# Designing a minibinder against a bacterial peptidase A2 domain

The target is a peptidase A2 domain-containing protein from an Acidobacteriota bacterium. Its site spans several strands, neighbouring loops and a helical edge, mixing nonpolar and charged side chains.

Target sequence: MNTQLTFTESLVYPDHPAGIVIPVTLAYAGTTIIVDAKIDTGAEVCLFSRQAGERVGLCIEAGEPIRLSTLTGTIDAFGHEVGLHTGNLTFYSTVYFAKHHGLPRNLLGRIGWLRNIKLAVVDYDNTLYLSLY

Starting 90-residue minibinder: MKIVRFKFLGKSYRAVFKELPTGKLIAVLYDEAEPDEYLAQLQYDSSSDENEYRLYMRDEDGVSTITKFKGDLDIEKILEKIKKQIKKRQ

Backbone model:
């Protein structure tokens, strides 16, 4: 059986010891910022630093509270609906912002990102292929 | 993969380059004072009408600015562009 998929976008990423890290645009209330985030199919949600949320203009604690379990403990975070751009793909999505500073890396996870797209990774070419679902 | 270490304006940097099958370069730049996090990344976008390199350079909050460059650039020209952006931040 030969499976074929079609994608509308491609995005090249450099080698990085932390993983596949790509630029992400966050948009809220007319403000946009660009941060980087690791793609992480093992993460249930998208998680961004408190600083990113403040820089895009959010009142972090006004969002929907969640407690996330990690290998090193728990992270308190707050959910907000924002514009989320990866490559030329744009959609509104609920993502989470850490309550406390010091988040080591932003994550693009399943809910809010991966479930909205088709994704292929051709890592020997350092290339992601993307489409809206 | 090619690693270039250099000093510029009193700081030490490390740039890690990779050549894609297309012959274009991608890179990450590290400030050696914070070796676990990159200061900048260089991407190439061949899907745009203008074929361009994009340099994403992070501030202290992890928020990036983009500088765009057109044309075919070798490592030395890319390092020149990176140094200009580092200088603008002074």
């Amino acid at each position: 059986m030969n499976t074929q998929l079609t994608f509308t976008e491609s995005l090249v990423y450099p080698d990085h010891p932390a993983g596949i890290v790509i630029p992400v645009t966050l948009a809220y209330a007319g403000t946009t910022i660009i941060v980087d985030a690791k793609i992480d199919t093992g993460a249930e949600v998208c998680l961004f630093s408190r600083q990113a949320g403040e820089r895009v203009g959010l009142c972090i604690e006004a969002g929907e509270p969640i407690r996330l379990s990690t290998l090193t403990g728990t992270i308190d975070a707050f959910g907000h609906e924002v514009g989320l751009h990866t490559g030329n793909l744009t959609f509104y999505s609920t993502v989470y912002f850490a309550k406390h500073h010091g988040l080591p890396r932003n994550l693009l996870g399943r809910i809010g990102w991966l479930r909205n797209i088709k994704l292929a990774v051709v890592d020997y070419d350092n290339t992601l292929y993307l489409s809206l679902y | 993969m090619k690693i270039v270490r250099f000093k510029f304006l009193g700081k030490s940097y490390r740039a890690v380059f990779k050549e894609l099958p297309t012959g274009k370069l991608i890179a990450v730049l590290y400030d050696e004072a914070e070796p676990d996090e990159y200061l900048a990344q260089l991407q190439y976008d061949s899907s745009s009408d203008e074929n361009e390199y994009r340099l994403y350079m992070r501030d202290e909050d992890g928020v990036s600015t983009i500088t765009k460059f057109k044309g075919d650039l070798d490592i030395e020209k890319i390092l020149e562009k990176i140094k200009k952006q580092i200088k603008k931040r002074q």

Every structure and outcome here is computed, and none is measured in a laboratory. Each design is built from, and compared with, the best design so far. Substituted residues always belong to the binder, and the partners they touch belong to the target.

## 1. Gln43 to Leu, Asp49 to Asn

Strand residue Gln43 hydrogen-bonds to the backbone of target Val12 and touches Pro23, while loop residue Asp49 has no steady partner. What follows from replacing both?

Prediction: The design ranks better, and both substitutions are kept. Leu43 rests against Tyr13, Pro14 and Pro23, and Asn49 makes no steady contact. Nonpolar packing may outweigh the lost hydrogen bond.

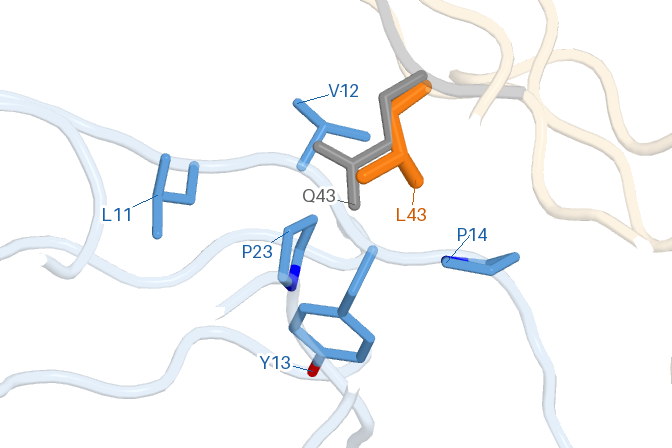
Gln43 to Leu near target Tyr13, Pro14 and Pro23, with the old side chain gray, the new one orange and target residues blue. Dashes in these pictures mark polar contacts in a single prediction; a bond that most other predictions lack is treated as absent in the text.

## 2. Tyr56 to Phe, Val63 to Met

Tyr56 lies against Pro23 and Ile34, and Val63 against Ile33 and Arg55. How do these strand positions take other nonpolar residues?

Prediction: The pair is predicted to be strongly deleterious. Phe56 keeps its partners, but Met63 shifts to Ile34, Val35 and Asp36. Binder Glu37 also approaches Asp36, possibly adding repulsion.

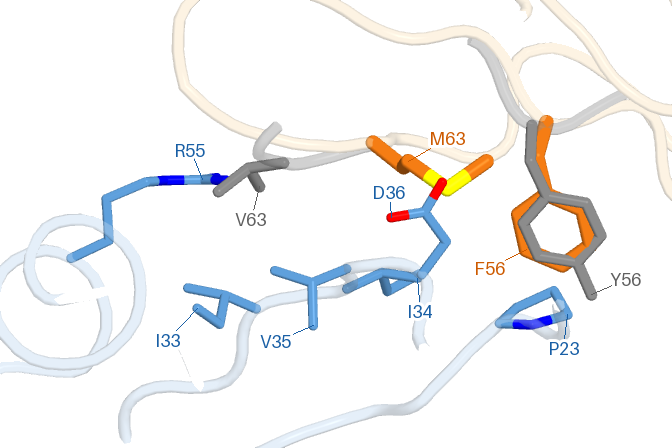
Val63 to Met and Tyr56 to Phe near target Pro23, Ile33, Ile34 and Arg55.

## 3. Leu20 to Phe, Asp61 to Glu, Ser64 to Lys

Leu20 touches Val12 and Asn126, Asp61 forms a salt bridge with Arg55, and Ser64 pairs backbones with Ile34. What do larger side chains do here?

Prediction: This is a far poorer predicted binder. No reliable placement emerges, so contacts cannot identify the cause.

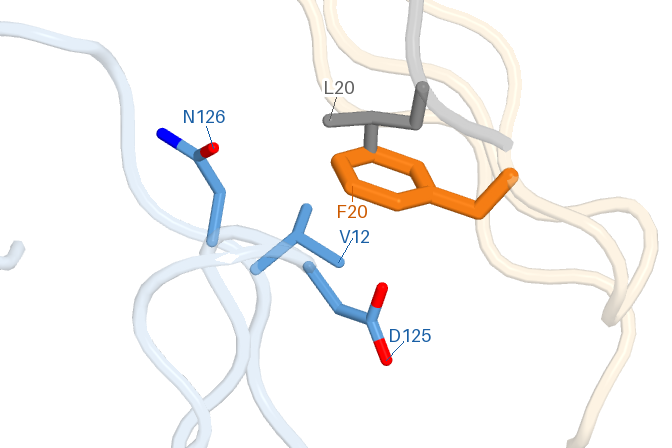
Leu20 to Phe near target Val12, Asp125 and Asn126.

## 4. Ala27 to Gln, Tyr38 to Phe

Ala27 grazes Pro14. Loop residue Tyr38 leans on His16 and Asp36, hydrogen-bonding to the latter. Does its hydroxyl matter?

Prediction: The design ranks far worse. Phe38 only brushes its partners, and Gln27 gains little. The missing hydroxyl may have anchored the ring, although both substitutions could contribute.

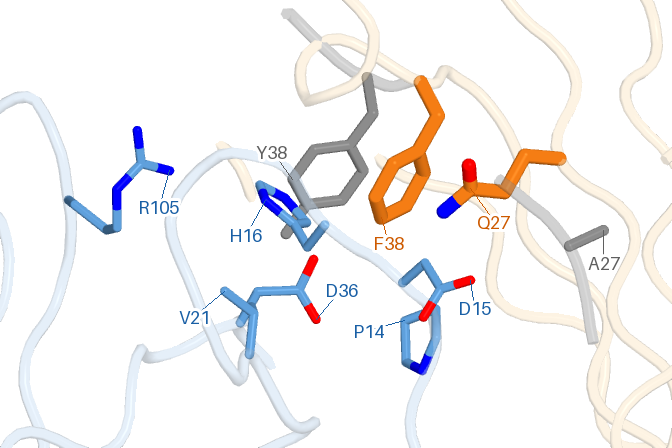
Tyr38 to Phe and Ala27 to Gln near target Pro14, His16 and Asp36.

## 5. Val28 to Tyr, Leu43 to Gln

Val28 touches Pro14, as does Leu43, which also meets Tyr13 and Pro23. How does a ring at 28 combine with the original glutamine?

Prediction: It is predicted to bind much worse. Tyr28 still meets Pro14, but Gln43 only skims Val12, suggesting a cost in nonpolar packing.

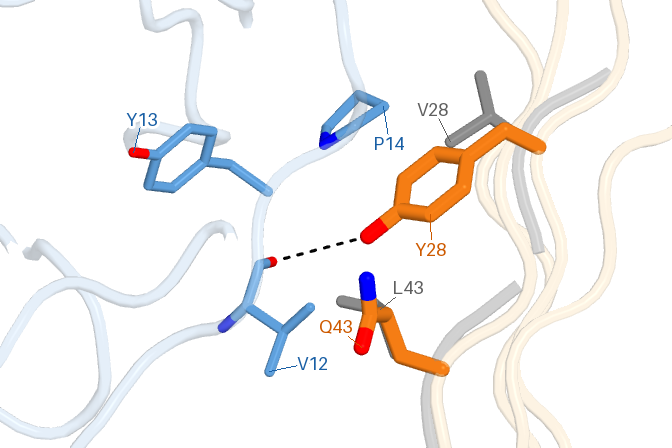
Leu43 to Gln and Val28 to Tyr near target Val12, Tyr13 and Pro14, with the old binder laid onto the new pose.

## 6. Leu43 to Phe, Arg58 to Leu, Gly62 to Asp

Leu43 covers the patch around Pro14, Arg58 forms a salt bridge with Asp36, and Gly62 grazes Ile34 through Asp36. Can nonpolar bulk replace a charge pair?

Prediction: The combination ranks worse. Phe43 additionally reaches Leu11 and Ile22, while Asp62 adds little. Leu58 cannot pair with Asp36, a loss that may outweigh the wider packing.

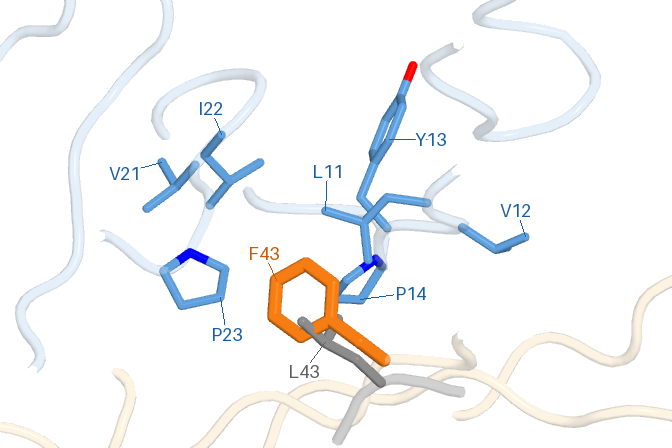
Leu43 to Phe near target Leu11, Tyr13, Pro14, Ile22 and Pro23.

## 7. Gln41 to Ala, Asp59 to Glu

Gln41 touches Pro14 and hydrogen-bonds to Asp36, while Asp59 pairs with Arg55 on the target's helix. What happens when one shrinks and the other lengthens?

Prediction: The result is a much poorer predicted binder. Ala41 keeps only Pro14, and Glu59 has no steady partner. The salt bridge seems to need the right reach as well as charge.

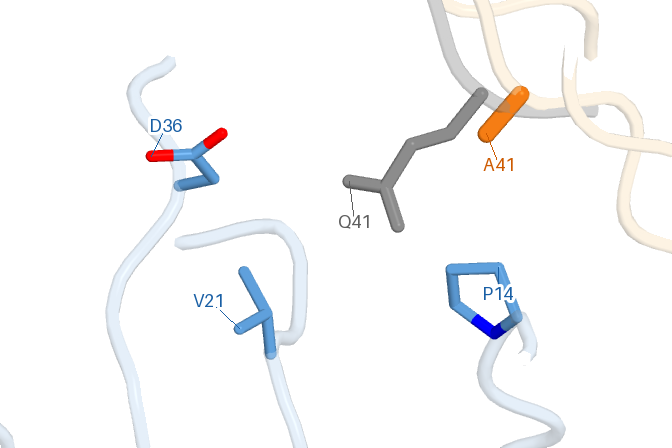
Gln41 to Ala near target Pro14, Val21 and Asp36.

## 8. Tyr44 to Ala, Asp59 to Tyr

Tyr44 hardly meets Val12, and Asp59 pairs with Arg55. How does removing one ring and adding another fare?

Prediction: It ranks far worse. Ala44 stays peripheral and Tyr59 finds no steady contact, again implicating the lost salt bridge.

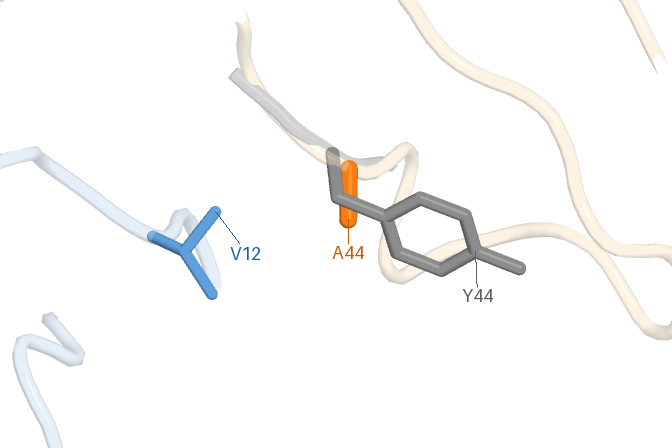
Tyr44 to Ala near target Val12.

## 9. Val28 to Thr, Tyr38 to Leu, Val63 to Glu

Val28 touches Pro14, Tyr38 meets His16 and Asp36, and Val63 lies on Ile33 and Arg55. What comes of moving the polar groups around?

Prediction: These substitutions are predicted to be highly deleterious. Thr28 keeps Pro14, and Glu63 gains a salt bridge with Arg55. Leu38 loses Asp36, however, which may cost more.

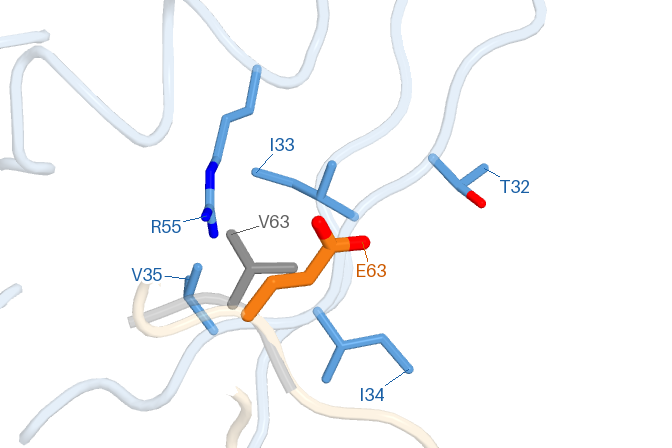
Val63 to Glu near target Ile33 and Arg55.

## 10. Tyr30 to Glu, Arg58 to Leu, Asp59 to Trp

Tyr30 brushes Pro17, while Arg58 and Asp59 pair with Asp36 and Arg55 respectively. Can that charged strand turn nonpolar?

Prediction: The design is predicted to bind far worse. Its position on the target is uncertain, plausibly because neither replacement can form those salt bridges.

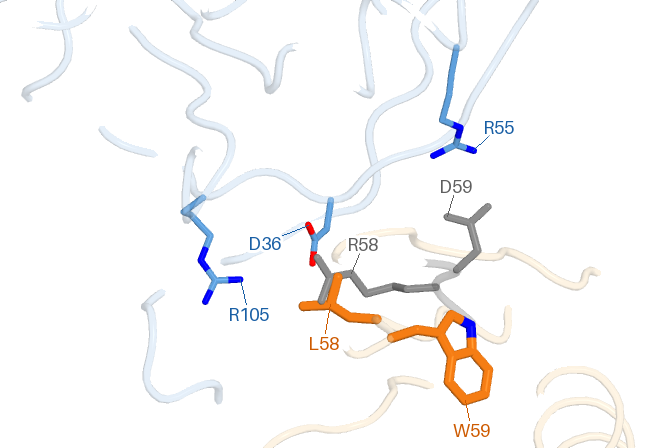
Arg58 to Leu and Asp59 to Trp near target Asp36 and Arg55.

## 11. Ala27 to Tyr, Gln41 to Asp

Ala27 grazes Pro14, and Gln41 meets Pro14 and Asp36. How do a ring and an acid suit these strands?

Prediction: They rank much worse. Tyr27 has no steady partner, and Asp41 puts negative charge beside Asp36, probably turning a hydrogen bond into repulsion.

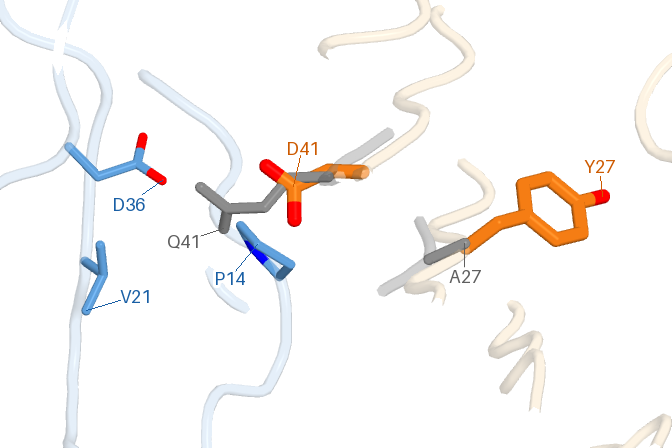
Gln41 to Asp and Ala27 to Tyr near target Pro14, Val21 and Asp36.

## 12. Ile26 to Val, Ala27 to Gly, Val28 to Leu

Ile26 touches Pro14 and Asn126, Ala27 skims Pro14, and Val28 rests on it. What does redistributing bulk along this strand do?

Prediction: The set is predicted to be beneficial and carries forward. Val26 meets Val12, Tyr13 and Pro14, Gly27 stays marginal, and Leu28 spans Pro14 and His16. Together they seem to follow the target's loop more closely.

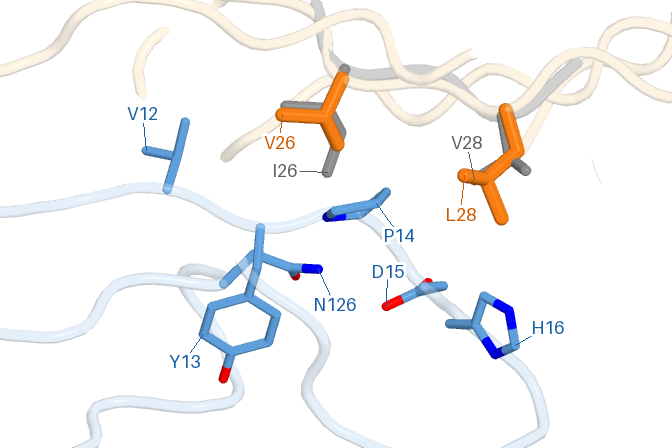
Ile26 to Val and Val28 to Leu near target Val12, Tyr13, Pro14 and His16.

## 13. Leu20 to Arg, Leu43 to Phe, Arg58 to Pro

Leu20 touches Val12 and Asn126, Leu43 covers the Pro14 patch, and Arg58 pairs with Asp36. Can the arginine serve elsewhere?

Prediction: This design ranks worse. Arg20 forms a salt bridge with Asp125 and Phe43 packs broadly, but Pro58 has no steady partner. Losing Asp36, or straining the strand with proline, may outweigh those gains.

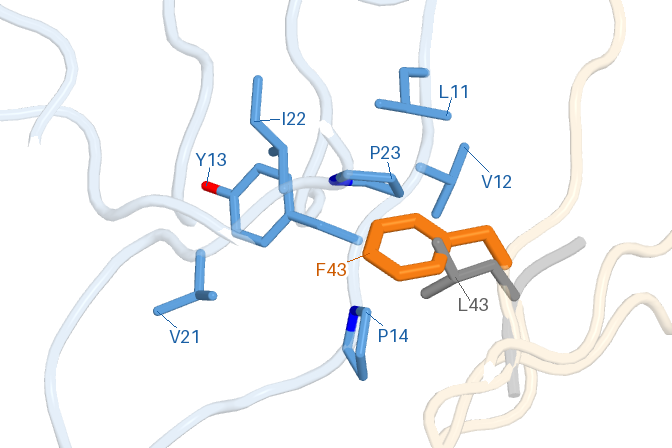
Leu43 to Phe near target Leu11, Tyr13, Pro14, Ile22 and Pro23.

## 14. Lys7 to Ser, Ser46 to Pro, Ile66 to Leu

Lys7 has no steady partner, loop residue Ser46 hydrogen-bonds to the backbone of Ser10, and Ile66 touches Ile34. What do these peripheral substitutions bring?

Prediction: This is a better predicted binder, and all three are kept. Ser7 and Pro46 make no steady contact and Leu66 only grazes Ile34, so their own contacts do not explain it. Binder Leu20 and Thr22 now engage Asp125, hinting at an indirect effect.

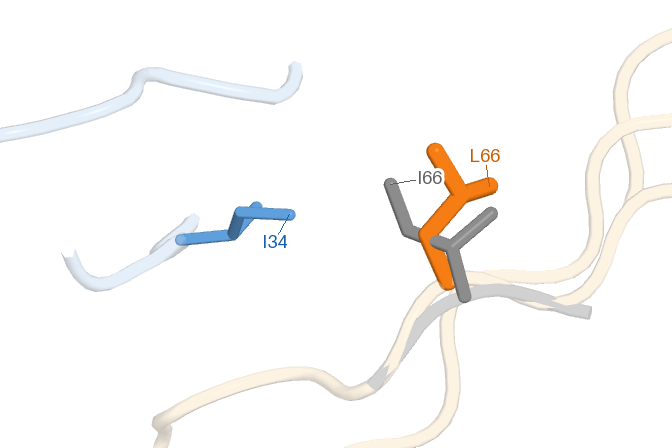
Ile66 to Leu near target Ile34.

## 15. Val26 to Ile, Tyr38 to Met, Tyr44 to Glu

Val26 lies along Val12 through Pro14, Tyr38 meets His16 and Asp36, and Tyr44 skims Val12. Are both tyrosines replaceable?

Prediction: The design is predicted to bind worse. Ile26 and Glu44 keep the same partners, but Met38 loses Asp36. Binder Thr22 and Lys24 also lose contacts with Asp125, so either region may be responsible.

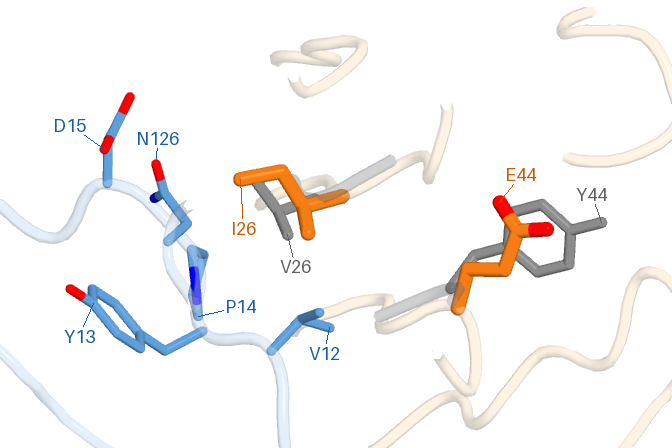
Val26 to Ile and Tyr44 to Glu near target Val12, Tyr13 and Pro14.

## 16. Tyr38 to Phe, Ser64 to Pro

Tyr38 hydrogen-bonds to Asp36, and Ser64 pairs backbones with Ile34. How does the interface respond?

Prediction: The pair ranks far worse, with no dependable binding arrangement. Phenylalanine lacks the hydroxyl and proline lacks a backbone NH, so both anchors may suffer.

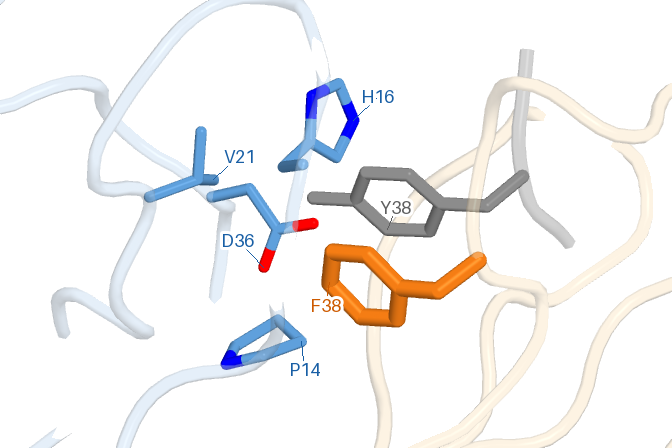
Tyr38 to Phe near target His16, Val21 and Asp36.

## 17. Val26 to Ile, Leu43 to Gln, Leu66 to Ile

Val26 and Leu43 share Val12 and Tyr13, while Leu66 brushes Ile34. What does restoring their starting residues do?

Prediction: The reversal is predicted to be strongly deleterious. Ile26 adds Asn126 and Ile66 regains Ile34, but Gln43 trades Tyr13 and Pro23 for a hydrogen bond to Val12's backbone. That trade, and contacts lost at Asp125, may explain the drop.

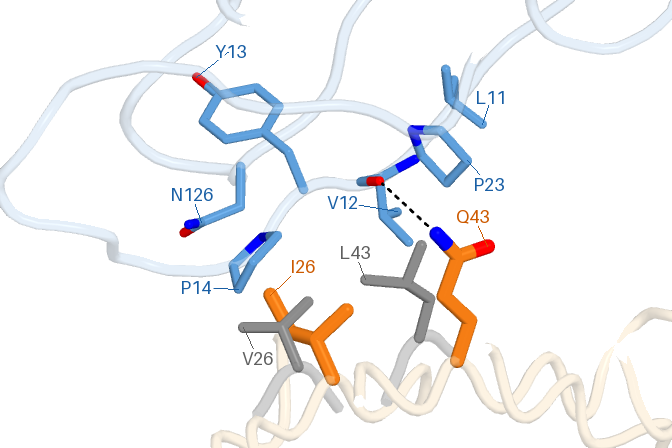
Val26 to Ile and Leu43 to Gln near target Val12, Tyr13, Pro23 and Asn126.

## 18. Thr22 to Ser, Asn49 to Asp, Lys84 to Ala

Thr22 touches and hydrogen-bonds to Asp125, while Asn49 and helix residue Lys84 lack steady partners. Do these positions matter?

Prediction: The set is predicted to be neutral and is not kept. Ser22 preserves the hydrogen bond, suggesting that the hydroxyl suffices. Asp49 and Ala84 make no steady contact.

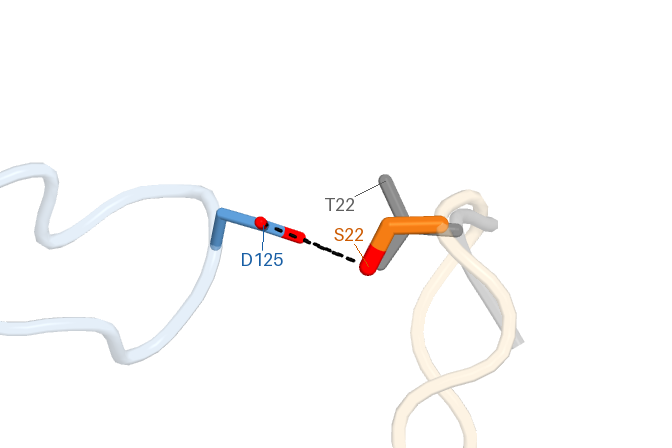
Thr22 to Ser near target Asp125.

## 19. Leu20 to Val, Lys24 to Glu, Gln41 to Leu

Leu20 touches Asp125 and Asn126, and Gln41 touches Pro14. Lys24 meets Val12, pairs with Asp125 and hydrogen-bonds to Thr127. What follows when its charge reverses alongside two nonpolar substitutions?

Prediction: The design ranks worse. Leu41 adds Pro23, but Val20 leaves Asp125 and Glu24 keeps only Val12. An acid probably suits the neighbourhood of Asp125 poorly.

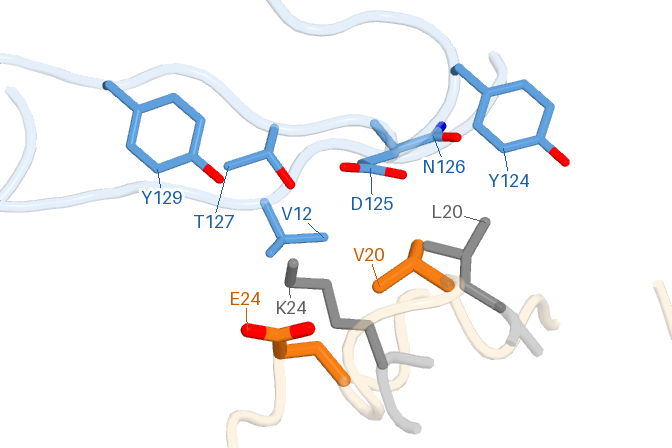
Lys24 to Glu and Leu20 to Val near target Val12, Asp125, Asn126 and Thr127.

## What the target wants

Design 14 is the best overall, ranking far better than the start, with a confidently predicted interface.

Its sequence: MKIVRFSFLGKSYRAVFKELPTGKLVGLLYDEAEPDEYLAQLLYDPSSNENEYRLYMRDEDGVSTLTKFKGDLDIEKILEKIKKQIKKRQ

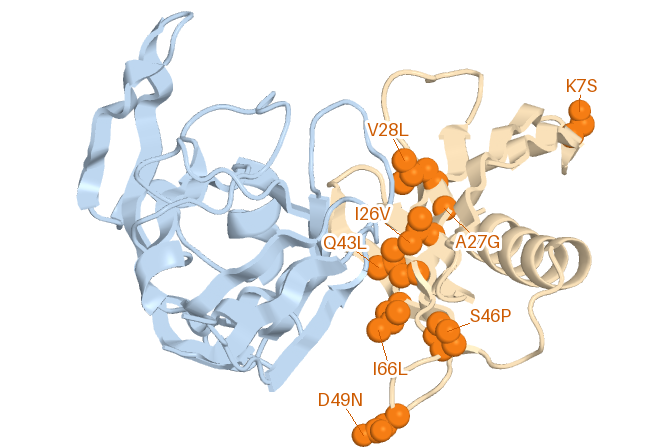
The final complex, with the target pale blue, the binder pale orange and side chains that differ from the start as orange spheres.

The predictions favor aliphatic side chains at binder positions 26, 28 and 43, here Val, Leu and Leu, over the target's Val12 to His16 stretch and Pro23. Binder Tyr56 and Val63 extend the packing to Ile33 and Ile34, with Ser64 pairing backbones.

Around this, they favor matched polar partners: binder Tyr38 and Arg58 for target Asp36, short acids at 59 and 61 for Arg55, and Lys18 for Asp15. Target Asp125 takes a hydroxyl at 22 and a positive charge at 24.

Because substitutions come in groups, individual blame remains an inference. Still, the predictions argue against acids at 24 or 41, glutamine at 43, proline at 58 or 64, and giving up Tyr38's hydroxyl or the salt bridges of Arg58 and Asp59.